A minibinder against a tyrosine--tRNA ligase

The target is a tyrosine--tRNA ligase from the TACK group of archaea, possibly a single domain of the enzyme that attaches tyrosine to its tRNA.

Target sequence: MIEAKMSKSRPGGAIFIHDSPETIIRKVRGAFCPPREVELNPVMELAKYVVFRDRREPLVVVNRKTGEKLVFNSYSELEDAYVRGRVHPLDLKLTIAEELIRVLEPARRYFLEGAGRRYLEEMREIRITR

Starting sequence of the 89-residue binder: QRFGDIVDDSDDDNGTVEVEDDDGPLKLELIREPDPDDPDKVIDRIRLSAPNFEIVYTPIAGKNDKEAKRVMLEGARILGRSLDANRER

Folding the sequences together gives this model.
């Protein structure tokens, strides 16, 4: 249901302003994230520049198969562990997606529940009367 | 508050307003382009990007006026403040 305003520039990979957390998780899982490699790795870039930006709390990555918790107090600790193969790509992706959802949530709420919602509803009415 | 300070003091209703991190490469943009099929509309995007990823908030063809621009810019500011505060559990 696209009552509003599908962007012509949204080719399959863009986040729609009302994308669910589940959709965001699916998109991060589909991102390029080779084991042990940091260069040209968008998931590790998200970790470095978004998740660890000014972060004061440790990041915890849970191994889904064993339940082991890996605790990282800095991006450098995460990077070292990833290069050494201590962190499985899927476990990393799920953790980074959850953290990204938290960072994006205030803007998502503004457009779904706040003042931005009224703007979106007005655009629906305009489309309907065409 | 660096990303949260995204502002546009331009008189143009469309174009790009952006902020970059001091050390790069993270960039936050509000991009407003005229809708080629409807002169009363724009295609709005809020884009958060680095060299190997991009996250694009939008898909809305919105009104080409100052109130719609203000609403989109406030959304970008809210995202910017979240990036600046990044206090997660």
């Amino acid at each position: 249901m696209i009552e509003a305003k599908m962007s012509k520039s949204r080719p399959g990979g863009a986040i729609f302003i009302h994308d669910s957390p589940e959709t965001i998780i699916r998109k991060v899982r589909g991102a390029f994230c080779p084991p042990r490699e940091v260069e040209l790795n968008p998931v590790m870039e998200l970790a470095k520049y978004v998740v660890f930006r000014d972060r004061r709390e440790p990041l915890v990555v849970v191994n889904r198969k064993t339940g082991e918790k890996l605790v990282f107090n800095s991006y450098s600790e995460l990077e070292d562990a990833y290069v050494r193969g201590r962190v499985h790509p899927l476990d990393l992706k799920l953790t980074i997606a959850e953290e990204l959802i938290r960072v994006l949530e205030p803007a998502r709420r503004y457009f779904l529940e706040g003042a931005g919602r009224r703007y979106l509803e007005e655009m629906r009415e305009i489309r309907i009367t065409r | 508050q660096r990303f949260g300070d995204i502002v546009d003091d331009s008189d143009d209703d469309n174009g790009t307003v952006e902020v970059e991190d001091d050390d790069g490469p993270l960039k936050l943009e509000l991009i407003r382009e005229p809708d080629p099929d409807d002169p009363d509309k724009v295609i709005d995007r809020i884009r958060l990007s680095a060299p190997n990823f991009e996250i694009v908030y939008t898909p809305i063809a919105g009104k080409n006026d100052k109130e719609a621009k203000r609403v989109m810019l406030e959304g970008a500011r809210i995202l910017g403040r979240s990036l600046d505060a990044n206090r997660e559990r």

The site spans helices and loops. At the start, the binder's fourth strand lies against target I15, I17, L46, V50, L100 and L104, while its helix runs past target V103, P106, Y110, F111 and Y119. Binder D21 and D84 form salt bridges with target R53. All structures and outcomes here are computed, and none has been confirmed by experiment.

1. The variant is S82Y. In the binder's helix, S82 hydrogen-bonds to the backbone of target V103 and rests against P106. If this substitution is made, the binder is predicted to bind worse. The tyrosine touches target R102, V103 and P106, but the hydrogen bond is gone, and binder N86 loses its bonds to the backbone of target V50 and V51. The ring probably needs more room than this spot offers, and serine stays.

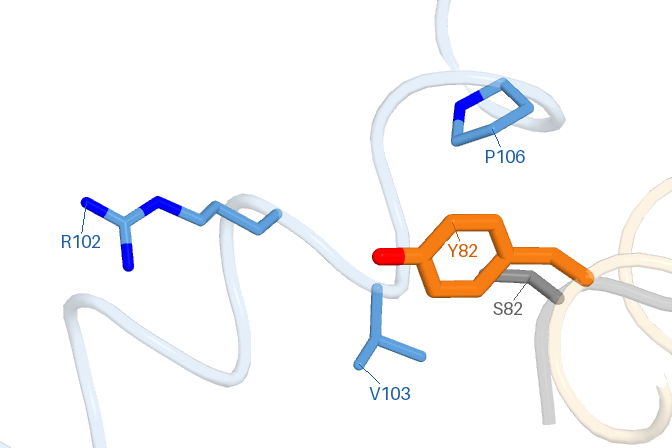
S82Y beside target R102, V103 and P106, with the old side chain gray, the new one orange and target residues blue. The close-ups each come from a single predicted structure, whose polar contacts are dashed; the discussion ignores those that don't recur across predictions.

2. K63M and R89A alter two binder loop positions: K63 touches target I126, and the terminal R89 only grazes target E99 and R102. Judged against the best design so far, the modelled hold is neither firmer nor looser. M63 has no steady partner and A89 merely brushes target E57. Both original residues seem to contribute little in this design, and the pair is not adopted.

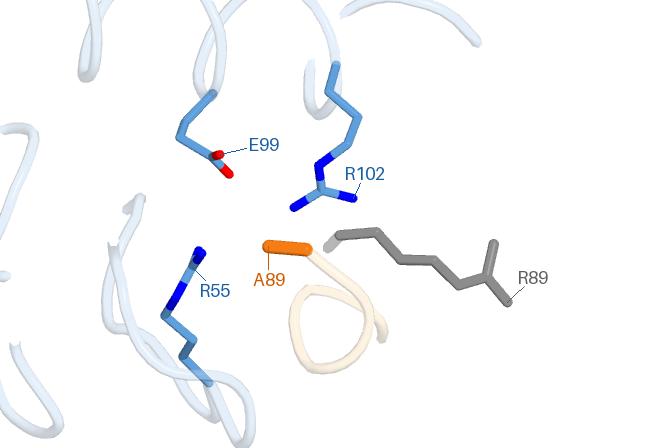
R89A with target R55, E99 and R102.

3. F53L changes a residue of the binder's fourth strand that lies against target E45, L46 and V50. The variant is expected to be about as effective a binder as the best design so far. Leucine keeps the L46 contact and makes a backbone hydrogen bond to target E45, though it no longer reaches V50. A smaller nonpolar side chain apparently suffices, but with no gain F53 remains.

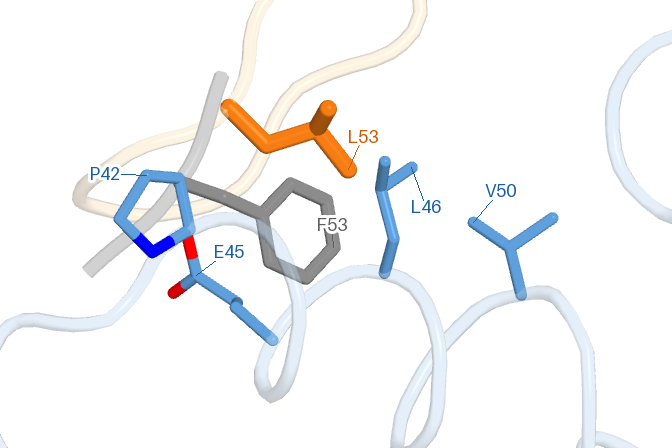
F53L among target P42, E45, L46 and V50.

4. E88N lies in the binder's tail, where the glutamate makes only glancing contact with target E57 and R102. The substitution leaves predicted binding essentially as it is. The asparagine just skims target R56, which suggests a position too peripheral for its charge to matter much. It is not kept.

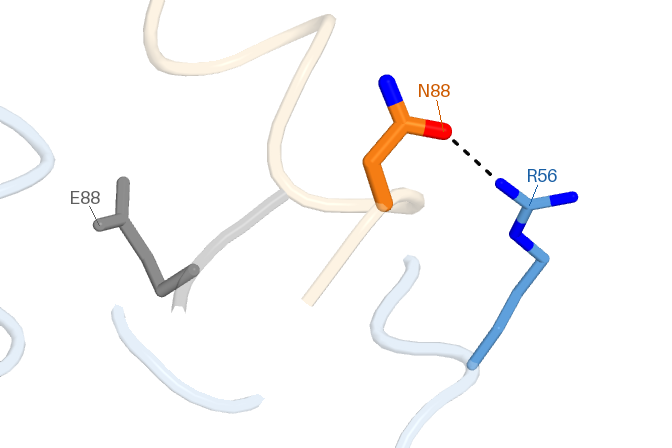
E88N near target R56, with the old binder overlaid on the new pose.

5. N52L sits in the loop leading into the binder's fourth strand. N52 touches target L40, P42 and E45, and hydrogen-bonds to E45 through both side chain and backbone. With leucine installed, the design is predicted to be a superior binder. L52 gives up the side-chain bond but keeps the other contacts, reaches target N41, and gains a backbone-to-backbone hydrogen bond with target M6. A nonpolar side chain probably suits the L40 and P42 surface better than an amide does, and may settle the loop where its backbone can pair with the target. This becomes the best design so far.

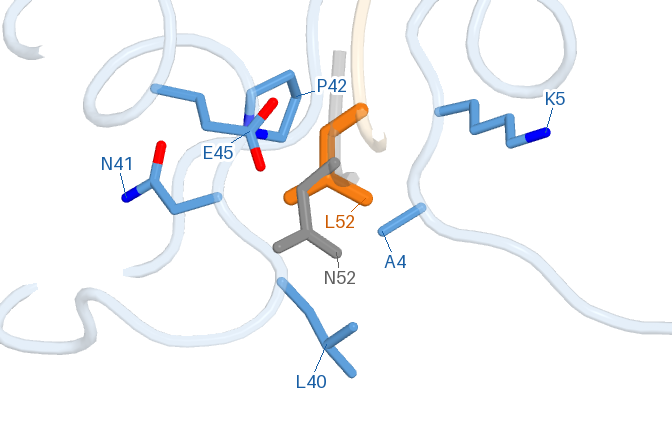
N52L with target A4, K5, L40, N41, P42 and E45.

6. Q1W and I60W introduce tryptophans at the binder's first residue, whose backbone hydrogen-bonds to target R53, and in the fourth strand, where I60 touches target M123. In the model, the pair appears neutral for binding. W1 finds no lasting contact, W60 touches target M123 and R124, and binder R2 comes near the like-charged target R53. Small gains and losses may cancel, and neither substitution is carried forward.

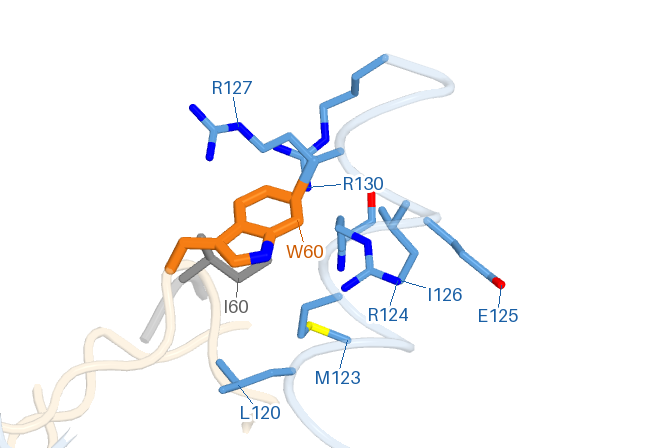
I60W near target L120, M123, R124 and I126.

7. The variant combines K63E and L83K. Binder K63 now only brushes target Y119, while L83, in the helix, touches target V103 and hydrogen-bonds through its backbone to R53. If both changes are made, the binder is predicted to bind far worse. E63 has no steady contact, and K83 lies against target D54, having lost both of leucine's interactions. Elsewhere, binder I46, I55 and M72 part from target I17, L100 and F111 respectively, although some other contacts form. A charge replacing a nonpolar contact plausibly unsettles the interface, but K63E may share the blame. Both are discarded.

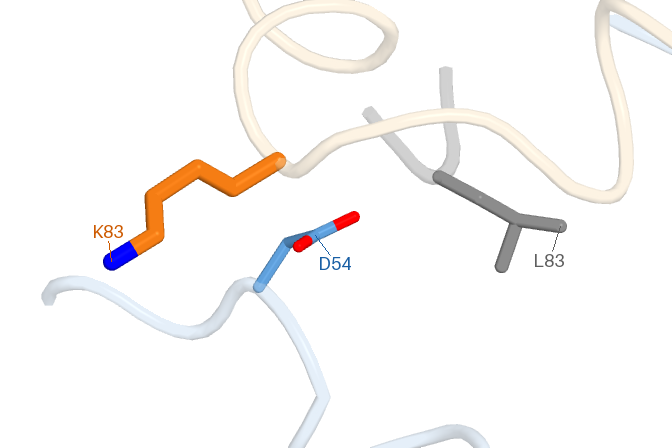
L83K beside target D54, with the old binder overlaid on the new pose.

8. P59R and I60V change neighbors in the binder's fourth strand, both of which touch target M123. Compared with the best design so far, the variant's computed hold is firmer. R59 now lies against target Y119 and V60 against target I126. Arginine offers a long side chain to lay along an aromatic ring, and removing proline may let the strand take a more regular shape, but the contributions of the two substitutions cannot be separated. Both join N52L in the best design so far.

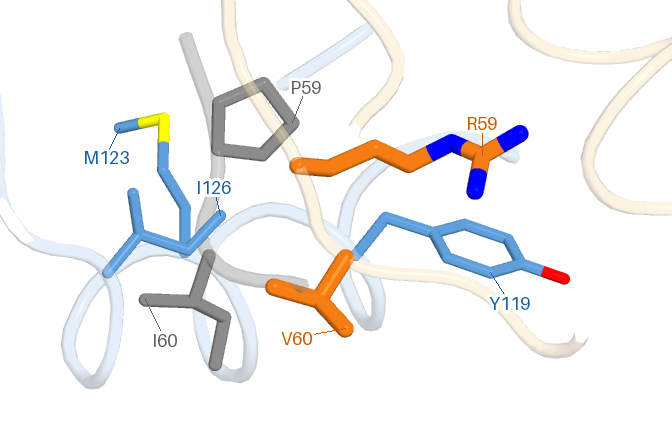
P59R and I60V with target Y119, M123 and I126, the old binder overlaid on the new pose.

9. S10D and P25K fall in binder loops, where S10 has no steady target contact and P25 rests on target Y49. This variant is predicted to be an equally effective binder. D10 stays clear of the target and K25 still touches Y49, perhaps through the nonpolar stem of its side chain. The salt bridges from binder D21 to target R53 and from binder E67 to target R118 disappear without evident cost. The pair is not retained.

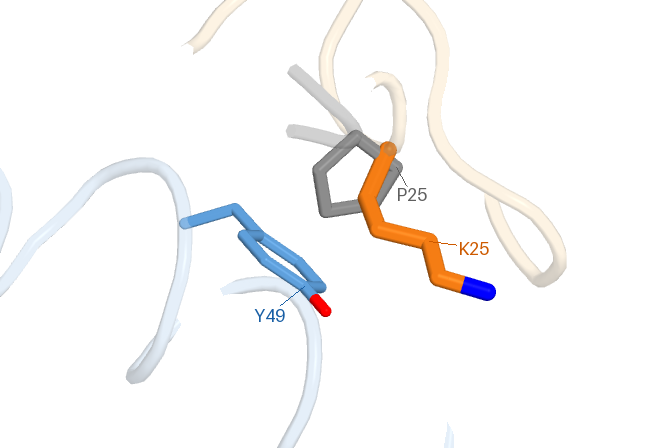
P25K against target Y49.

10. Y57F and E74Q are conservative substitutions. Y57, in the binder's fourth strand, contacts target I17, F111 and L120 and hydrogen-bonds to the L120 backbone, while E74, in the helix, touches target Y110. Together they leave modelled binding about where it was. F57 loses the hydrogen bond but keeps the nonpolar contacts and adds target H18, and Q74 still meets Y110. The ring at 57 seems to matter more than its hydroxyl. The best design so far stands.

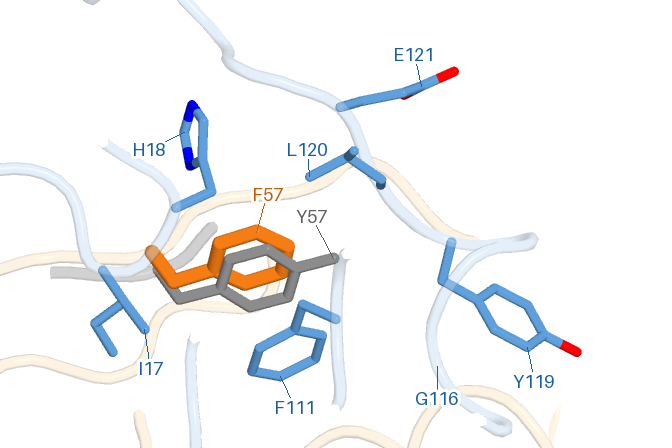
Y57F among target I17, H18, F111, Y119 and L120.

11. L83K is now paired with R89E. Binder L83 touches target V103 and bonds through its backbone to R53, and in the current design binder R89 lies against target R102 and V103. With these substitutions installed, the design is expected to be an inferior binder. The pose shifts: K83 again meets target D54, E89 has no steady contact, and binder L52 loses its backbone bond to target M6. Both variants carrying L83K fare worse, which points to the loss of leucine beside V103, though neither tests it alone. The pair is dropped.

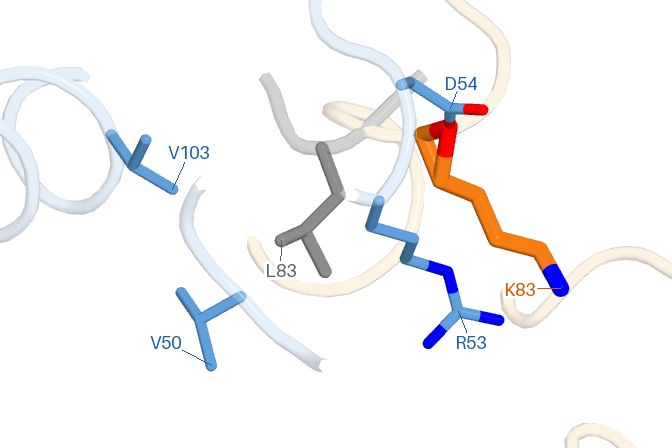
L83K with target V50, R53, D54 and V103.

12. E54S shortens a residue in the binder's fourth strand that touches target S7 and A14 and pairs, backbone to backbone, with I15. The calculation suggests no real effect on binding. Serine loses the S7 and A14 contacts but keeps the pairing, so the main chain probably does the useful work here. E54 is kept.

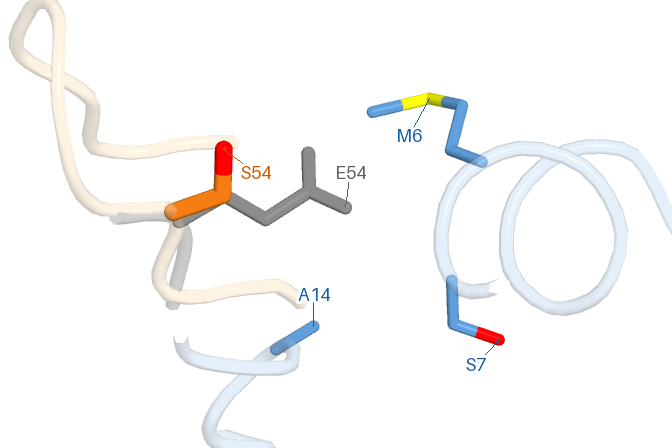
E54S near target M6, S7 and A14.

13. I78M changes a residue of the binder's helix that lies across target P106, A107 and Y110. If it is made, the binder is predicted to bind about equally well. Methionine retains A107 and Y110, while binder S82 picks up the P106 contact. The same surface stays covered, which may explain the tie, and isoleucine remains.

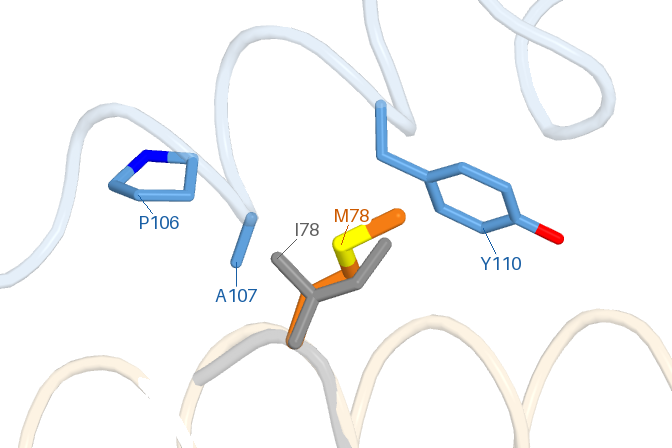
I78M against target P106, A107 and Y110.

14. I78E places a charge at the same position, where isoleucine meets target P106, A107 and Y110. Against the best design so far, the predicted hold is no firmer and no looser. Glutamate still touches A107 and Y110, and binder R59 gains hydrogen bonds to the backbone of target G116 and Y119. Position 78 may be exposed enough for a carboxylate to reach water, or the new bonds may offset a loss. The substitution is not taken up.

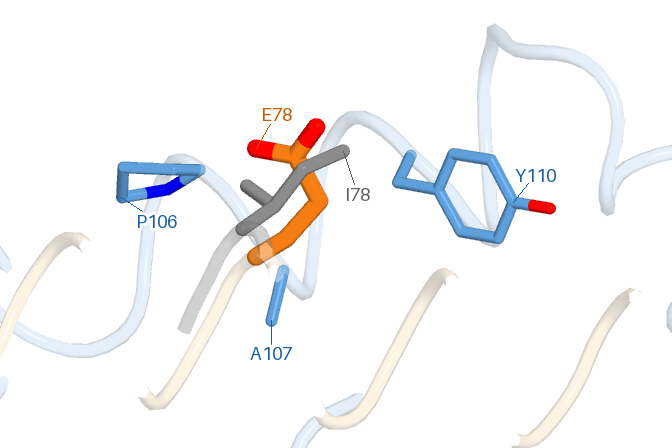
I78E against target P106, A107 and Y110.

15. V56R comes with I78T. V56, in the binder's fourth strand, pairs its backbone with target I15 and I17 and touches F16, while binder I78 covers target P106, A107 and Y110. The variant is computed to bind about as effectively as the best design so far. R56 preserves all of valine's contacts, and T78 keeps P106 and A107 but loses Y110. Backbone pairing can survive a very different side chain, which probably explains the tolerance at 56. Neither change is adopted.

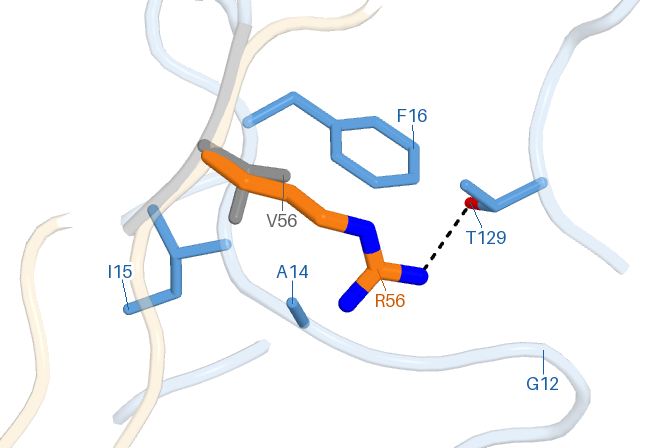
V56R alongside target A14, I15 and F16.

16. E54D trims the binder glutamate that touches target S7 and A14 and pairs with the I15 backbone. The substitution leaves predicted binding much the same. Aspartate keeps the pairing and trades the S7 and A14 contacts for a salt bridge to target K5 and a backbone bond to M6. Binder D35 also forms a salt bridge with target R124. These contacts bring no clear gain, perhaps because water competes for them, and E54 stays.

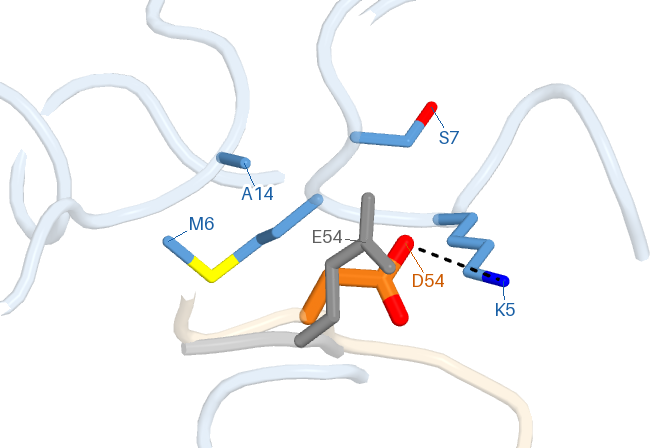
E54D with target K5, M6, S7 and A14.

The best design overall is the variant from paragraph 8, carrying N52L, P59R and I60V. It is predicted to bind far better than the starting design, and its interface is modelled with confidence.

Final sequence: QRFGDIVDDSDDDNGTVEVEDDDGPLKLELIREPDPDDPDKVIDRIRLSAPLFEIVYTRVAGKNDKEAKRVMLEGARILGRSLDANRER

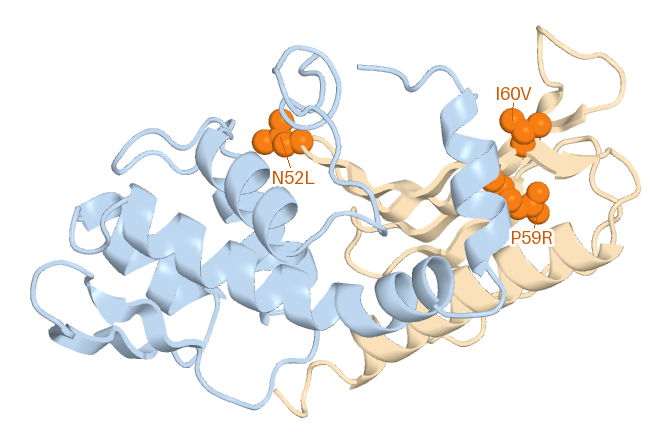
The final complex, with the target pale blue, the binder pale orange and the side chains that differ from the start as orange spheres.

The predictions favor a binder whose fourth strand pairs with the backbone of target I15 and I17 through positions 54 and 56, where side chains can vary. Around that pairing they favor nonpolar groups: leucine at 52 against target L40 and P42, phenylalanine or leucine at 53 against target L46, and an aromatic ring at 57 against target I17, F111 and L120. Binder I55, never varied, contacts target I15, L100 and L104. Further along, R59 and V60 are favored as a pair, facing target Y119 and I126.

In the binder's helix, the predictions favor the small, hydrogen-bonding serine at 82 and, less certainly, leucine at 83, both beside target V103. The untested D84 and N86 hold polar contacts around target R53, while position 78 accepts varied side chains. The changes to avoid are a bulky ring at 82 and, probably, lysine at 83. Extra salt bridges and larger side chains at the margins show no predicted benefit in these variants.